# Nanobody mutations against a MutT/NUDIX family protein

Target, a MutT/NUDIX family protein: MTSKNRAALIIIDDSKILLVHRFKNGEEYYVFPGGGIEEGESVEDAATREAKEETGLDVTISKKIWENKNNDRIEYYFLVDKFSGELATEIGGPEQKTQSADNVYRLEWVVIDKIKDLKLLPEEIKLKLLKNYQSGSLV

Starting nanobody, numbered sequentially along the chain: QVQLQESGGGLVQPGGSLRLSCAASGDISSIRVYGWYRQSPGKQRELVATIFESTVNNHVYSVKGRFTISRENAKNAWYLQMNSLKPEDTGVYYCHAYFLGGSTSWGQGTQVTVSS

Computed backbone of the complex, before any changes:
Amino acid sequence: MTSKNRAALIIIDDSKILLVHRFKNGEEYYVFPGGGIEEGESVEDAATREAKEETGLDVTISKKIWENKNNDRIEYYFLVDKFSGELATEIGGPEQKTQSADNVYRLEWVVIDKIKDLKLLPEEIKLKLLKNYQSGSLV
Amino acid sequence: QVQLQESGGGLVQPGGSLRLSCAASGDISSIRVYGWYRQSPGKQRELVATIFESTVNNHVYSVKGRFTISRENAKNAWYLQMNSLKPEDTGVYYCHAYFLGGSTSWGQGTQVTVSS
């Protein structure tokens, strides 16, 4: 069962952000790590759980920094204060599920200055990230 | 347009090893997923393993730990190292490329036969 609302993570290390690089149905794009909020789960708990499930990292949330409305669901974006552990970016990493050659993904640390050249979705959040990073308002 | 050609198939005894190679000719800059499929007699073709960028995925549980997909950027080639071969691994092995935009290319196939 898919949840209606989503918790996503802004995980920055130095000048790089952790993104999900996807190739799906012939289309290449990036998204923020995250997933559905389960019934009875707080949005902060969902963010922490999704970070572990999607990336393998144990995270400490700083704050909910942005919201994005997508049709009839809300997507919450959480700035991560600190993290520990190893990324699930190697062969068959935890919580990664690949079903076919036309639906694959990997975690990538991406230099933030380069995201303007990437198809990073949603576009509104990409623009907020660039603006706030350039102004120094992201810790 | 990209053309793919497999090599390295053949007859091998159970427990043996083979290394399949896929050579790509043409402009490979739009390939996003490199793969190997196999087709056993009387069965449908199945995806064995893929590489997306540097990330490897194994798609058939029975080959986990025995088969390793790898890619060599300088030679426009990718490989399937097959160790501890079993009779059920017998089949035709195809290399496969999935391109940005949704098109694909297939090799012609190379026979792997595991028999005593």

All structures and outcomes here came from computational prediction, and none was measured at the bench.

## Trial 1: Glu53Asp/Leu100Gly

The starting nanobody served as the template. Its Glu53, in CDR2, rested against target His21 and Arg106, close to the like-charged Glu28, while Leu100 in CDR3 grazed target Phe23, Gly26 and Glu28. With Glu53Asp/Leu100Gly installed, the binder was predicted to be far inferior. No reliable complex emerged. Shortening both side chains may have cost packing without removing the negative charge.

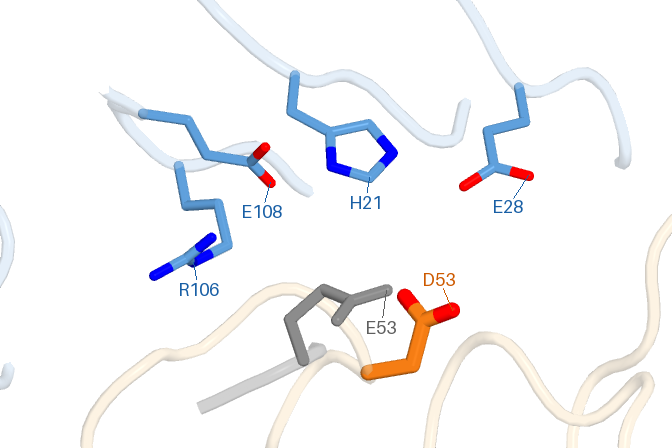
Glu53Asp overlaid on the template's pose near target His21, Glu28 and Arg106, with the old side chain gray, the new one orange and target residues blue. Only one of the repeated predictions is pictured each time, with dashes for its possible hydrogen bonds; the text follows the consensus of the predictions, so the two can differ.

## Trial 2: Thr55Gly/Asn57Asp

In CDR2, Thr55 packed against target Arg106 and hydrogen-bonded to it, whereas Asn57 had no steady partner. Once Thr55Gly/Asn57Asp was introduced, predicted binding became much weaker, and the template was kept. The binder could not be placed with confidence. Glycine has no side chain to offer Arg106 and loosens a loop, either of which could have contributed.

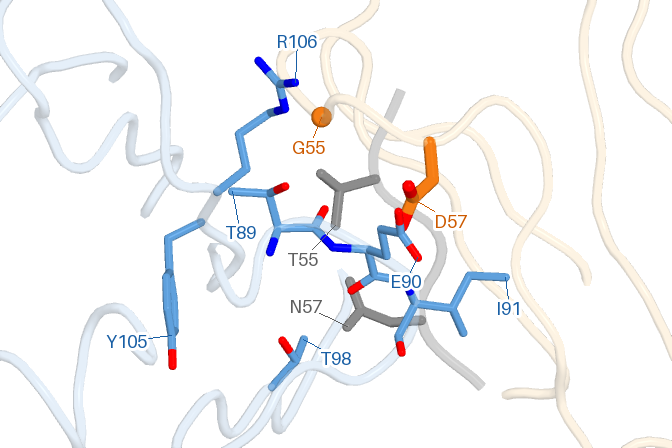
Thr55Gly/Asn57Asp overlaid on the template's pose near target Thr89, Ile91 and Arg106.

## Trial 3: Val33Leu/Asn57Gln

Val33 in CDR1 touched target Phe23 and Ala101, and the binder's Asn57 made no lasting contact. Val33Leu/Asn57Gln strongly disfavored binding in the prediction and was dropped. The binding mode became uncertain. The longer leucine may have crowded a space suited to valine, although its effect was not separated from the glutamine's.

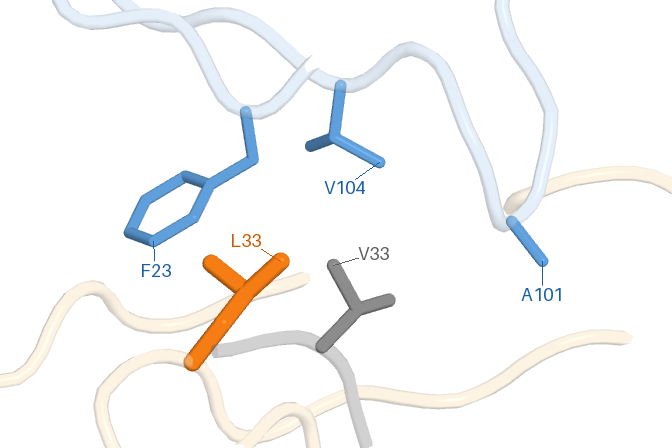
Val33Leu with target Phe23, Ala101 and Val104.

## Trial 4: Arg32Tyr/Gly101Asp

Arg32 in CDR1 lay against target Phe23 and formed a salt bridge with Glu28. Gly101 in CDR3 shared a backbone hydrogen bond with target Gly26. The Arg32Tyr/Gly101Asp variant was predicted to bind far more loosely and was set aside. It had no dependable pose. Removing a positive charge and adding a negative one near target Glu27 and Glu28 plausibly made this acidic edge less welcoming.

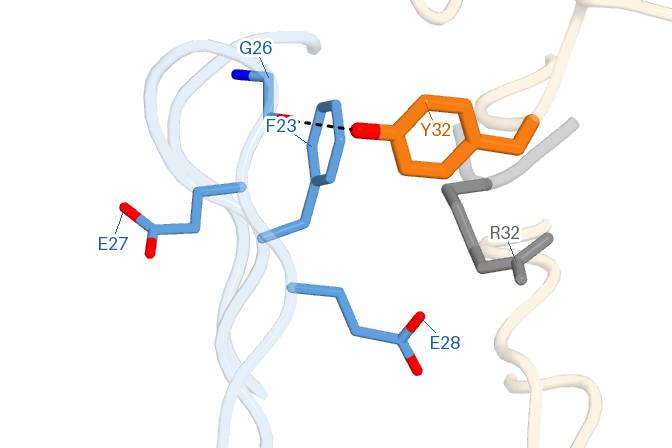
Arg32Tyr with target Phe23, Gly26, Glu27 and Glu28.

## Trial 5: Phe52Tyr/Ser54Gly/Thr55Pro

Phe52 in CDR2 sat across target His21, Arg22, Phe23, Val104, Tyr105 and Arg106, and the neighboring Ser54 and Thr55 both hydrogen-bonded to that arginine. With Phe52Tyr/Ser54Gly/Thr55Pro installed, the modelled binder proved far inferior, so the template stood. No credible arrangement was found. The hydroxyls at 54 and 55 were gone, and adjacent glycine and proline could have reshaped the loop that presented the aromatic ring.

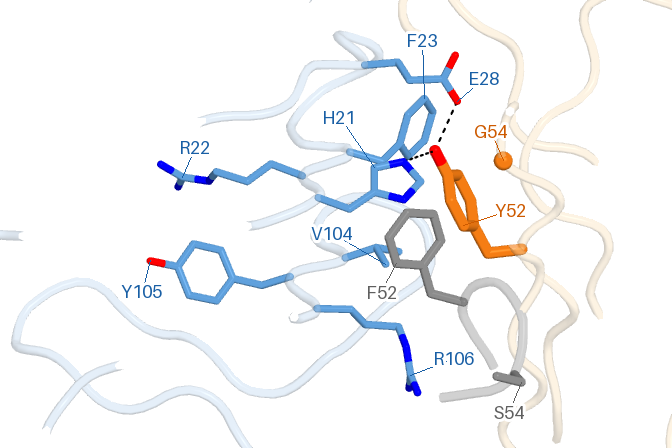
Phe52Tyr/Ser54Gly with target His21, Phe23, Tyr105 and Arg106.

## Trial 6: Phe52Trp/Leu100Arg

The binder's Phe52 covered the target strands carrying His21 to Phe23 and Val104 to Arg106, while Leu100 brushed the edge around target Glu28. Once Phe52Trp/Leu100Arg was introduced, the binder was expected to be much weaker, and it was not retained. Without a trustworthy pose, there were no contacts to explain the loss. The larger ring may have needed room that these surroundings did not provide.

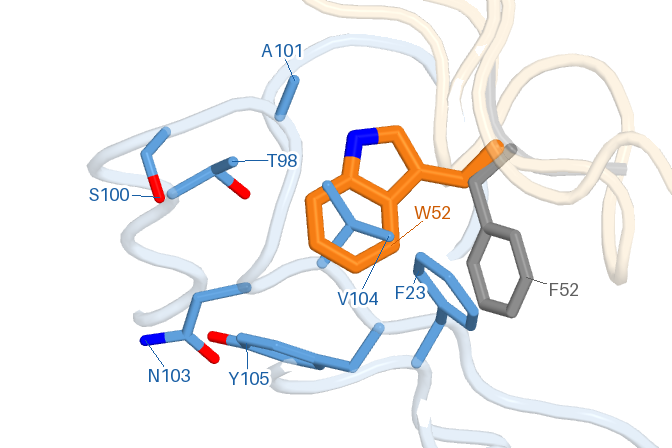
Phe52Trp overlaid on the template's pose near target Phe23, Val104 and Tyr105.

## Trial 7: Phe52Leu/Gly101Ser

Phe52 gave the binder a flat face against the target strands, and Gly101 met the backbone of target Gly26. Phe52Leu/Gly101Ser was computed to disfavor binding heavily and was discarded. The complex was poorly defined. Leucine offers less surface than an aromatic ring, and serine restricts a backbone more than glycine does, so either could have been responsible.

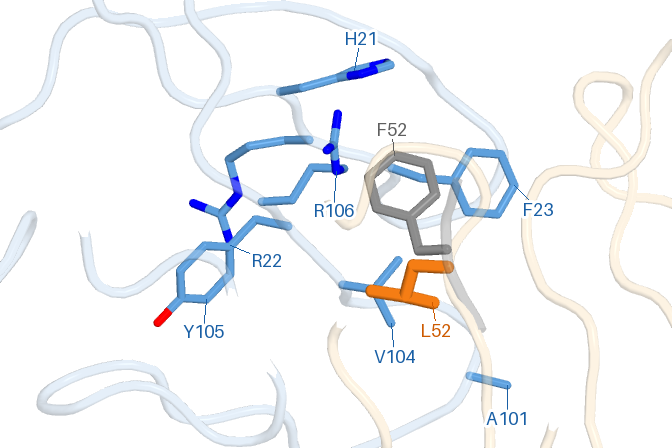
Phe52Leu with target His21, Phe23, Val104 and Arg106.

## Trial 8: Val33Tyr/Glu53His/Thr55Trp

The binder's Val33 contacted target Phe23 and Ala101, Glu53 contacted His21 and Arg106, and Thr55 hydrogen-bonded to Arg106. With Val33Tyr/Glu53His/Thr55Trp in place, the binder held the target far more loosely in the model, leaving the template unchanged. No convincing pose remained. The added rings may have been too bulky, and CDR2 also lost a negative charge beside the target arginine.

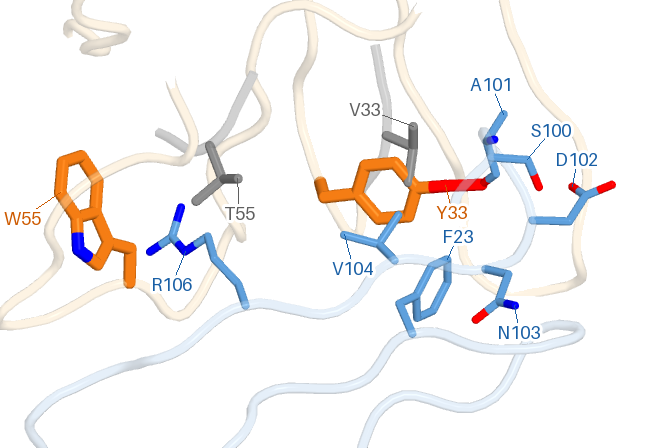
Val33Tyr/Thr55Trp with target Phe23, Ala101 and Arg106.

## Trial 9: Arg32Lys/His96Arg/Tyr98Glu/Leu100Ser

The binder's Arg32 paired with target Glu28. In CDR3, Tyr98 packed against target Phe23, Ala101 and Asp102, His96 skimmed Ala101, and Leu100 lay loosely by Phe23, Gly26 and Glu28. With Arg32Lys/His96Arg/Tyr98Glu/Leu100Ser installed, the binder was predicted to be greatly inferior and was rejected. Its position was unresolved. Glutamate at 98 was one suspect, since it put a negative charge beside nonpolar surface and target Asp102.

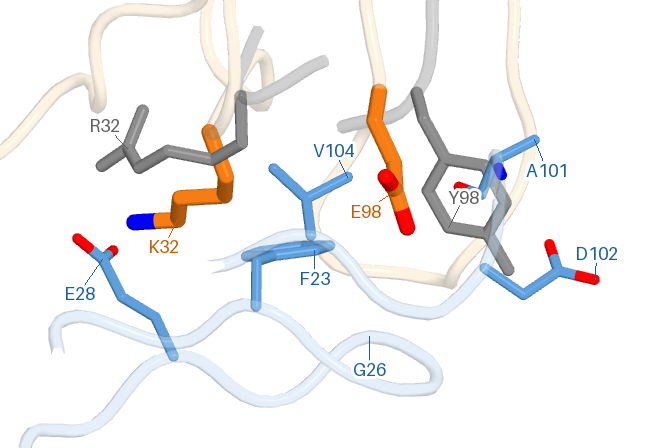
Tyr98Glu/Arg32Lys with target Phe23, Glu28, Ala101 and Asp102.

## Trial 10: Phe52Trp/Ser54Asp/Tyr98Ile

The binder's Phe52 spanned the target strands, Ser54 hydrogen-bonded to target Arg106, and Tyr98 lay on Phe23, Ala101 and Asp102. Once Phe52Trp/Ser54Asp/Tyr98Ile was introduced, the binder became tighter in the prediction, and this variant became the template.

The pose shifted. Trp52 covered target His21, Phe23 and Val104 to Arg106, Asp54 formed a salt bridge with Arg106, and Ile98 settled on Phe23 and Val104. The binder's framework Tyr37 gained target Ser100 and Ala101, and His96 packed against Ala101. Meanwhile, binder Arg32 let go of target Glu28 and Val33 lost Ala101. The new charge pair and a different nonpolar fit probably outweighed those losses. Tryptophan had also been present in trial 6, so its value seemed to depend on the accompanying residues.

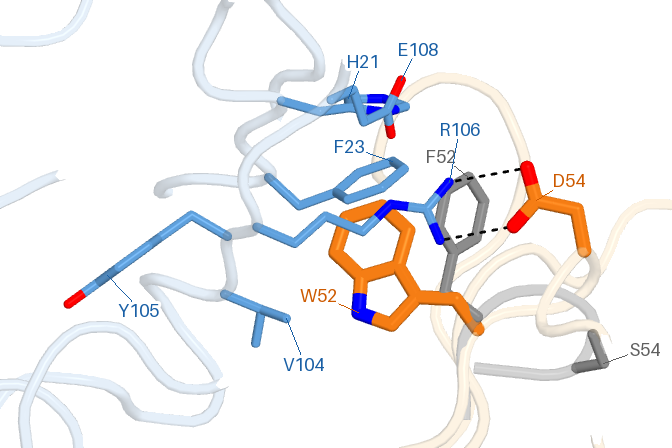
Phe52Trp/Ser54Asp with target His21, Phe23, Tyr105 and Arg106, the earlier binder overlaid on the variant's pose.

## Trial 11: Val56Leu/Leu100Arg

Val56 in CDR2 had no steady contact, and Leu100 in CDR3 only grazed target Glu28. Val56Leu/Leu100Arg favored predicted binding and was carried into the template. The contacts did not explain the gain, since Leu56 remained unengaged and Arg100 still only brushed Glu28. Attraction between opposite charges may have helped, though it had not been enough in the setting of trial 6.

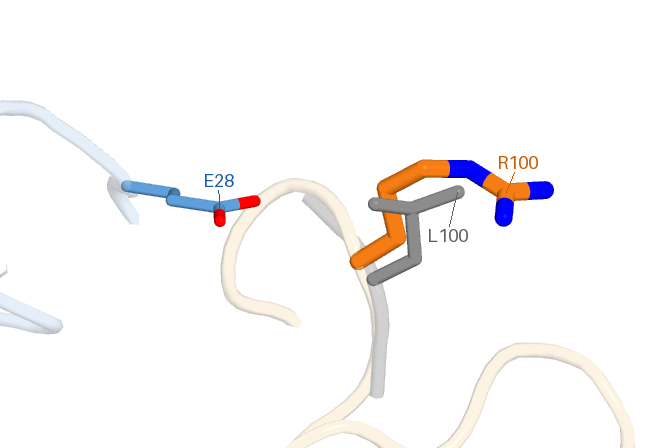
Leu100Arg with target Glu28.

## Trial 12: Trp52Tyr/Asp54Leu/Thr55Trp/Gly101Lys

The binder's Trp52 lay across the target strands, Asp54 paired with target Arg106, and Thr55 lightly touched that arginine. Gly101 now hydrogen-bonded through its backbone to target Glu28. The Trp52Tyr/Asp54Leu/Thr55Trp/Gly101Lys variant was expected to bind far more loosely and was not adopted. No reliable pose survived. Removing the salt-bridging carboxylate while shrinking the central ring was a plausible cause, but no mutation could be singled out.

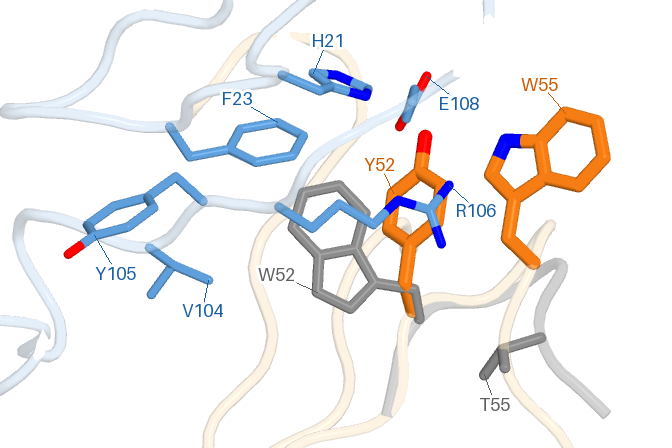
Trp52Tyr/Thr55Trp overlaid on the template's pose near target His21, Phe23 and Arg106.

## Trial 13: Ile98Asn/Gly101Arg

In CDR3, Ile98 packed against target Phe23 and Val104, and Gly101 made backbone hydrogen bonds with target Glu28. With Ile98Asn/Gly101Arg installed, the modelled binder proved inferior, and the template was retained. Asn98 kept Phe23, but both it and the binder's Trp52 lost Val104. Arg101 still bonded to Glu28 through its backbone, yet lost the link between the two main chains and formed no salt bridge. Polar asparagine probably suited the nonpolar patch less well than isoleucine.

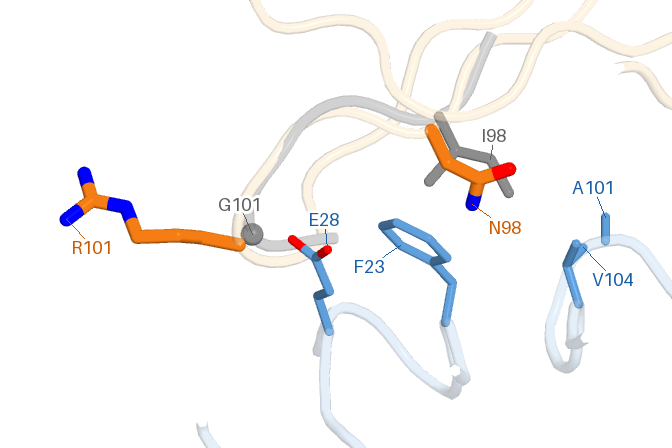
Gly101Arg/Ile98Asn with target Phe23, Glu28 and Val104.

## Trial 14: Arg32Val/Asn57Thr/Asn58Gln/Thr104Ser

The binder's Arg32 now packed only against target Phe23. Asn57 and Asn58 in CDR2 and Thr104 in CDR3 had no steady partners. Once Arg32Val/Asn57Thr/Asn58Gln/Thr104Ser was introduced, predicted binding became tighter, and the variant took over as the template.

Val32 kept the Phe23 contact, Thr57 grazed target Thr89, and Ser104 remained unengaged. Gln58 packed against target Ile91 and hydrogen-bonded to the backbone of Tyr105. Ile91 also gained packing from the binder's Leu47 and backbone hydrogen bonds with its His59 and Tyr61, while binder Trp52 lost target Val104 and His96 lost Ala101. Engaging the Ile91 loop was the likely benefit. Glutamine's extra reach may have enabled this, although it was not tested alone.

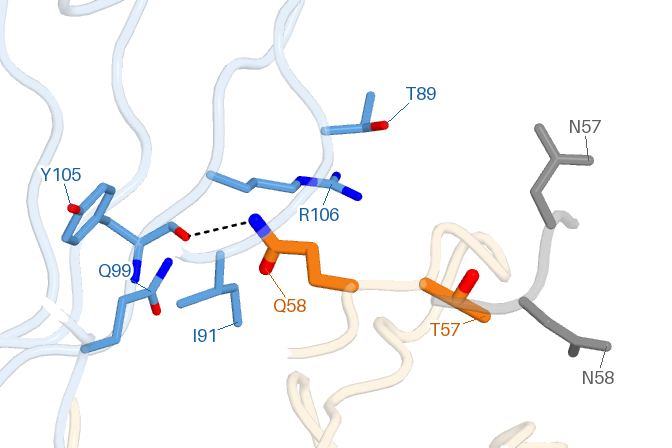
Asn58Gln/Asn57Thr with target Thr89, Ile91 and Tyr105, the earlier binder overlaid on the variant's pose.

## Trial 15: Asp54Leu/Thr57Ser/Gly101Leu

The binder's Asp54 formed the salt bridge with target Arg106, Thr57 brushed Thr89, and Gly101 bonded through its backbone to Glu28. Asp54Leu/Thr57Ser/Gly101Leu was computed to disfavor binding and was dropped. Leu54 merely skimmed target Arg106 and Glu108, Ser57 had no steady contact, and Leu101 preserved the backbone bond. The binder's Trp52 and His96 regained target Val104 and Ala101, respectively, but Leu47, Gln58 and His59 lost target Ile91. Losing both the charge pair and much of the hold on that loop probably accounted for the decline.

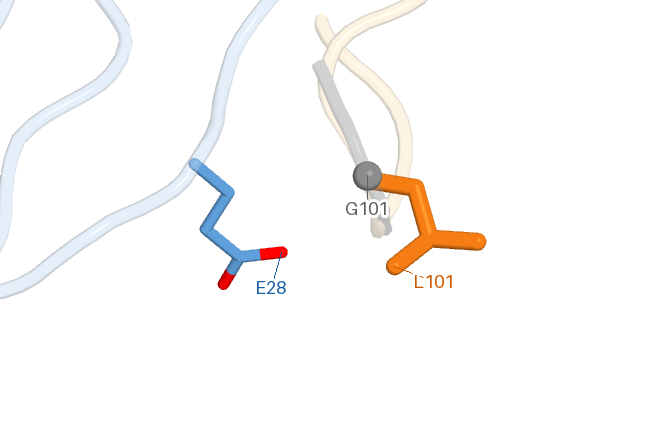
Gly101Leu with target Glu28.

## Trial 16: Trp52Phe/Ile98Tyr

The binder's Trp52 contacted target His21, Phe23, Tyr105 and Arg106, and Ile98 contacted Phe23 and Val104. With the starting residues restored by Trp52Phe/Ile98Tyr, the binder was predicted to bind far more loosely, so the template stayed. Both replacements kept those partners, Phe52 also reached target Val104, and only the packing of binder Val60 on target Ile91 disappeared. So small a change did not explain the size of the drop. Tryptophan and isoleucine may together have fitted the surface around Phe23 more closely.

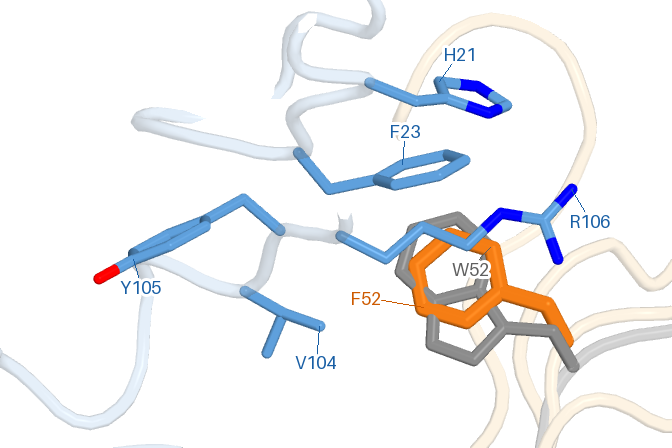
Trp52Phe with target His21, Phe23, Val104, Tyr105 and Arg106.

## Trial 17: Val32Leu/Leu56Gly

Val32 in CDR1 rested on target Phe23, and Leu56 in CDR2 lightly touched target Arg106. With Val32Leu/Leu56Gly installed, the binder was expected to be inferior and was not kept. Leu32 still met Phe23, Gly56 had no steady partner, and binder His96 regained target Ala101. As in trial 15, the binder's Leu47, Gln58 and His59 lost target Ile91. Glycine may have loosened the stretch of CDR2 facing that loop, or the larger Leu32 may have nudged the binder away.

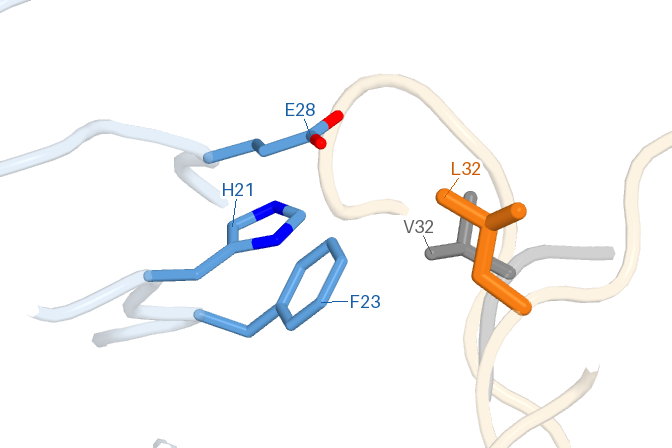
Val32Leu with target His21, Phe23 and Glu28.

## Trial 18: Arg100Ala/Gly102His

In this template, Arg100 in CDR3 packed against target Glu28 and formed a salt bridge with it. The nearby Gly102 grazed target Phe23 and Gly26 to Glu28. Once Arg100Ala/Gly102His was introduced, modelled binding became much weaker, and the template was kept. His102 packed against target Phe23, Gly26 and Glu28 and hydrogen-bonded to Glu28, but Ala100 had no steady contact and binder Gly101 lost its backbone bond. The histidine's contacts apparently could not replace the charge pair and may have displaced the loop.

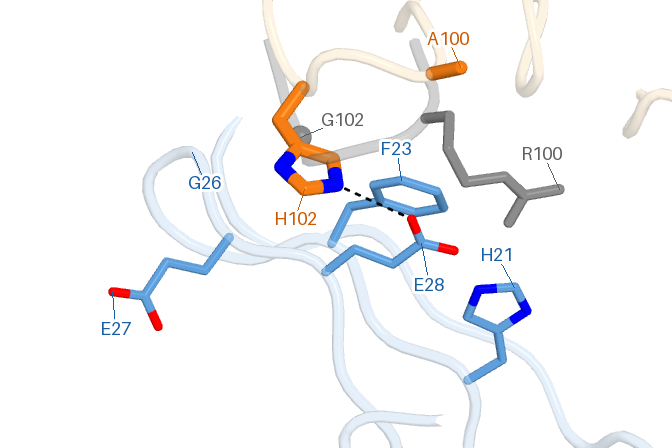
Gly102His/Arg100Ala with target Phe23, Gly26, Glu27 and Glu28.

## What the predictions favored

The best design was the template from trial 14, which also carried the mutations of trials 10 and 11. It had a confidently modelled interface and was predicted to bind far better than the starting nanobody.

Final nanobody: QVQLQESGGGLVQPGGSLRLSCAASGDISSIVVYGWYRQSPGKQRELVATIWEDTLTQHVYSVKGRFTISRENAKNAWYLQMNSLKPEDTGVYYCHAIFRGGSSSWGQGTQVTVSS

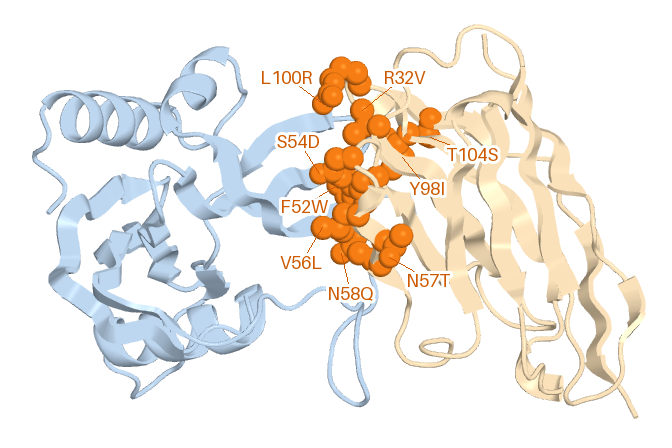
The whole final complex, with the target pale blue, the binder pale orange and side chains that differ from the start shown as orange spheres.

Because mutations always came in groups, these preferences were inferences from combinations. Over the target strands bearing His21, Phe23 and Val104 to Arg106, the predictions favored a large aromatic residue with branched nonpolar neighbors: binder Trp52 together with Ile98, supported by Val32 and Val33. On either side they favored complementary charges, with binder Asp54 facing target Arg106 and binder Arg100 facing target Glu28, where Gly101 added a backbone bond.

The predictions also favored a hold on the target's Ile91 loop. Binder Leu47, Gln58 and Val60 packed against Ile91, His59 and Tyr61 bonded to its backbone, and the amide-bearing Gln58 reached the backbone of target Tyr105. Framework aromatics Tyr37 and Trp106 on the binder covered target Ala101.

Predicted binding fell in variants that removed either final charge pair, placed a polar or acidic residue at binder position 98, enlarged Val32 or Val33, or put a side chain on Gly101 or Gly102. The predictions argued against those changes, and against trading the hold on target Ile91 for extra packing elsewhere.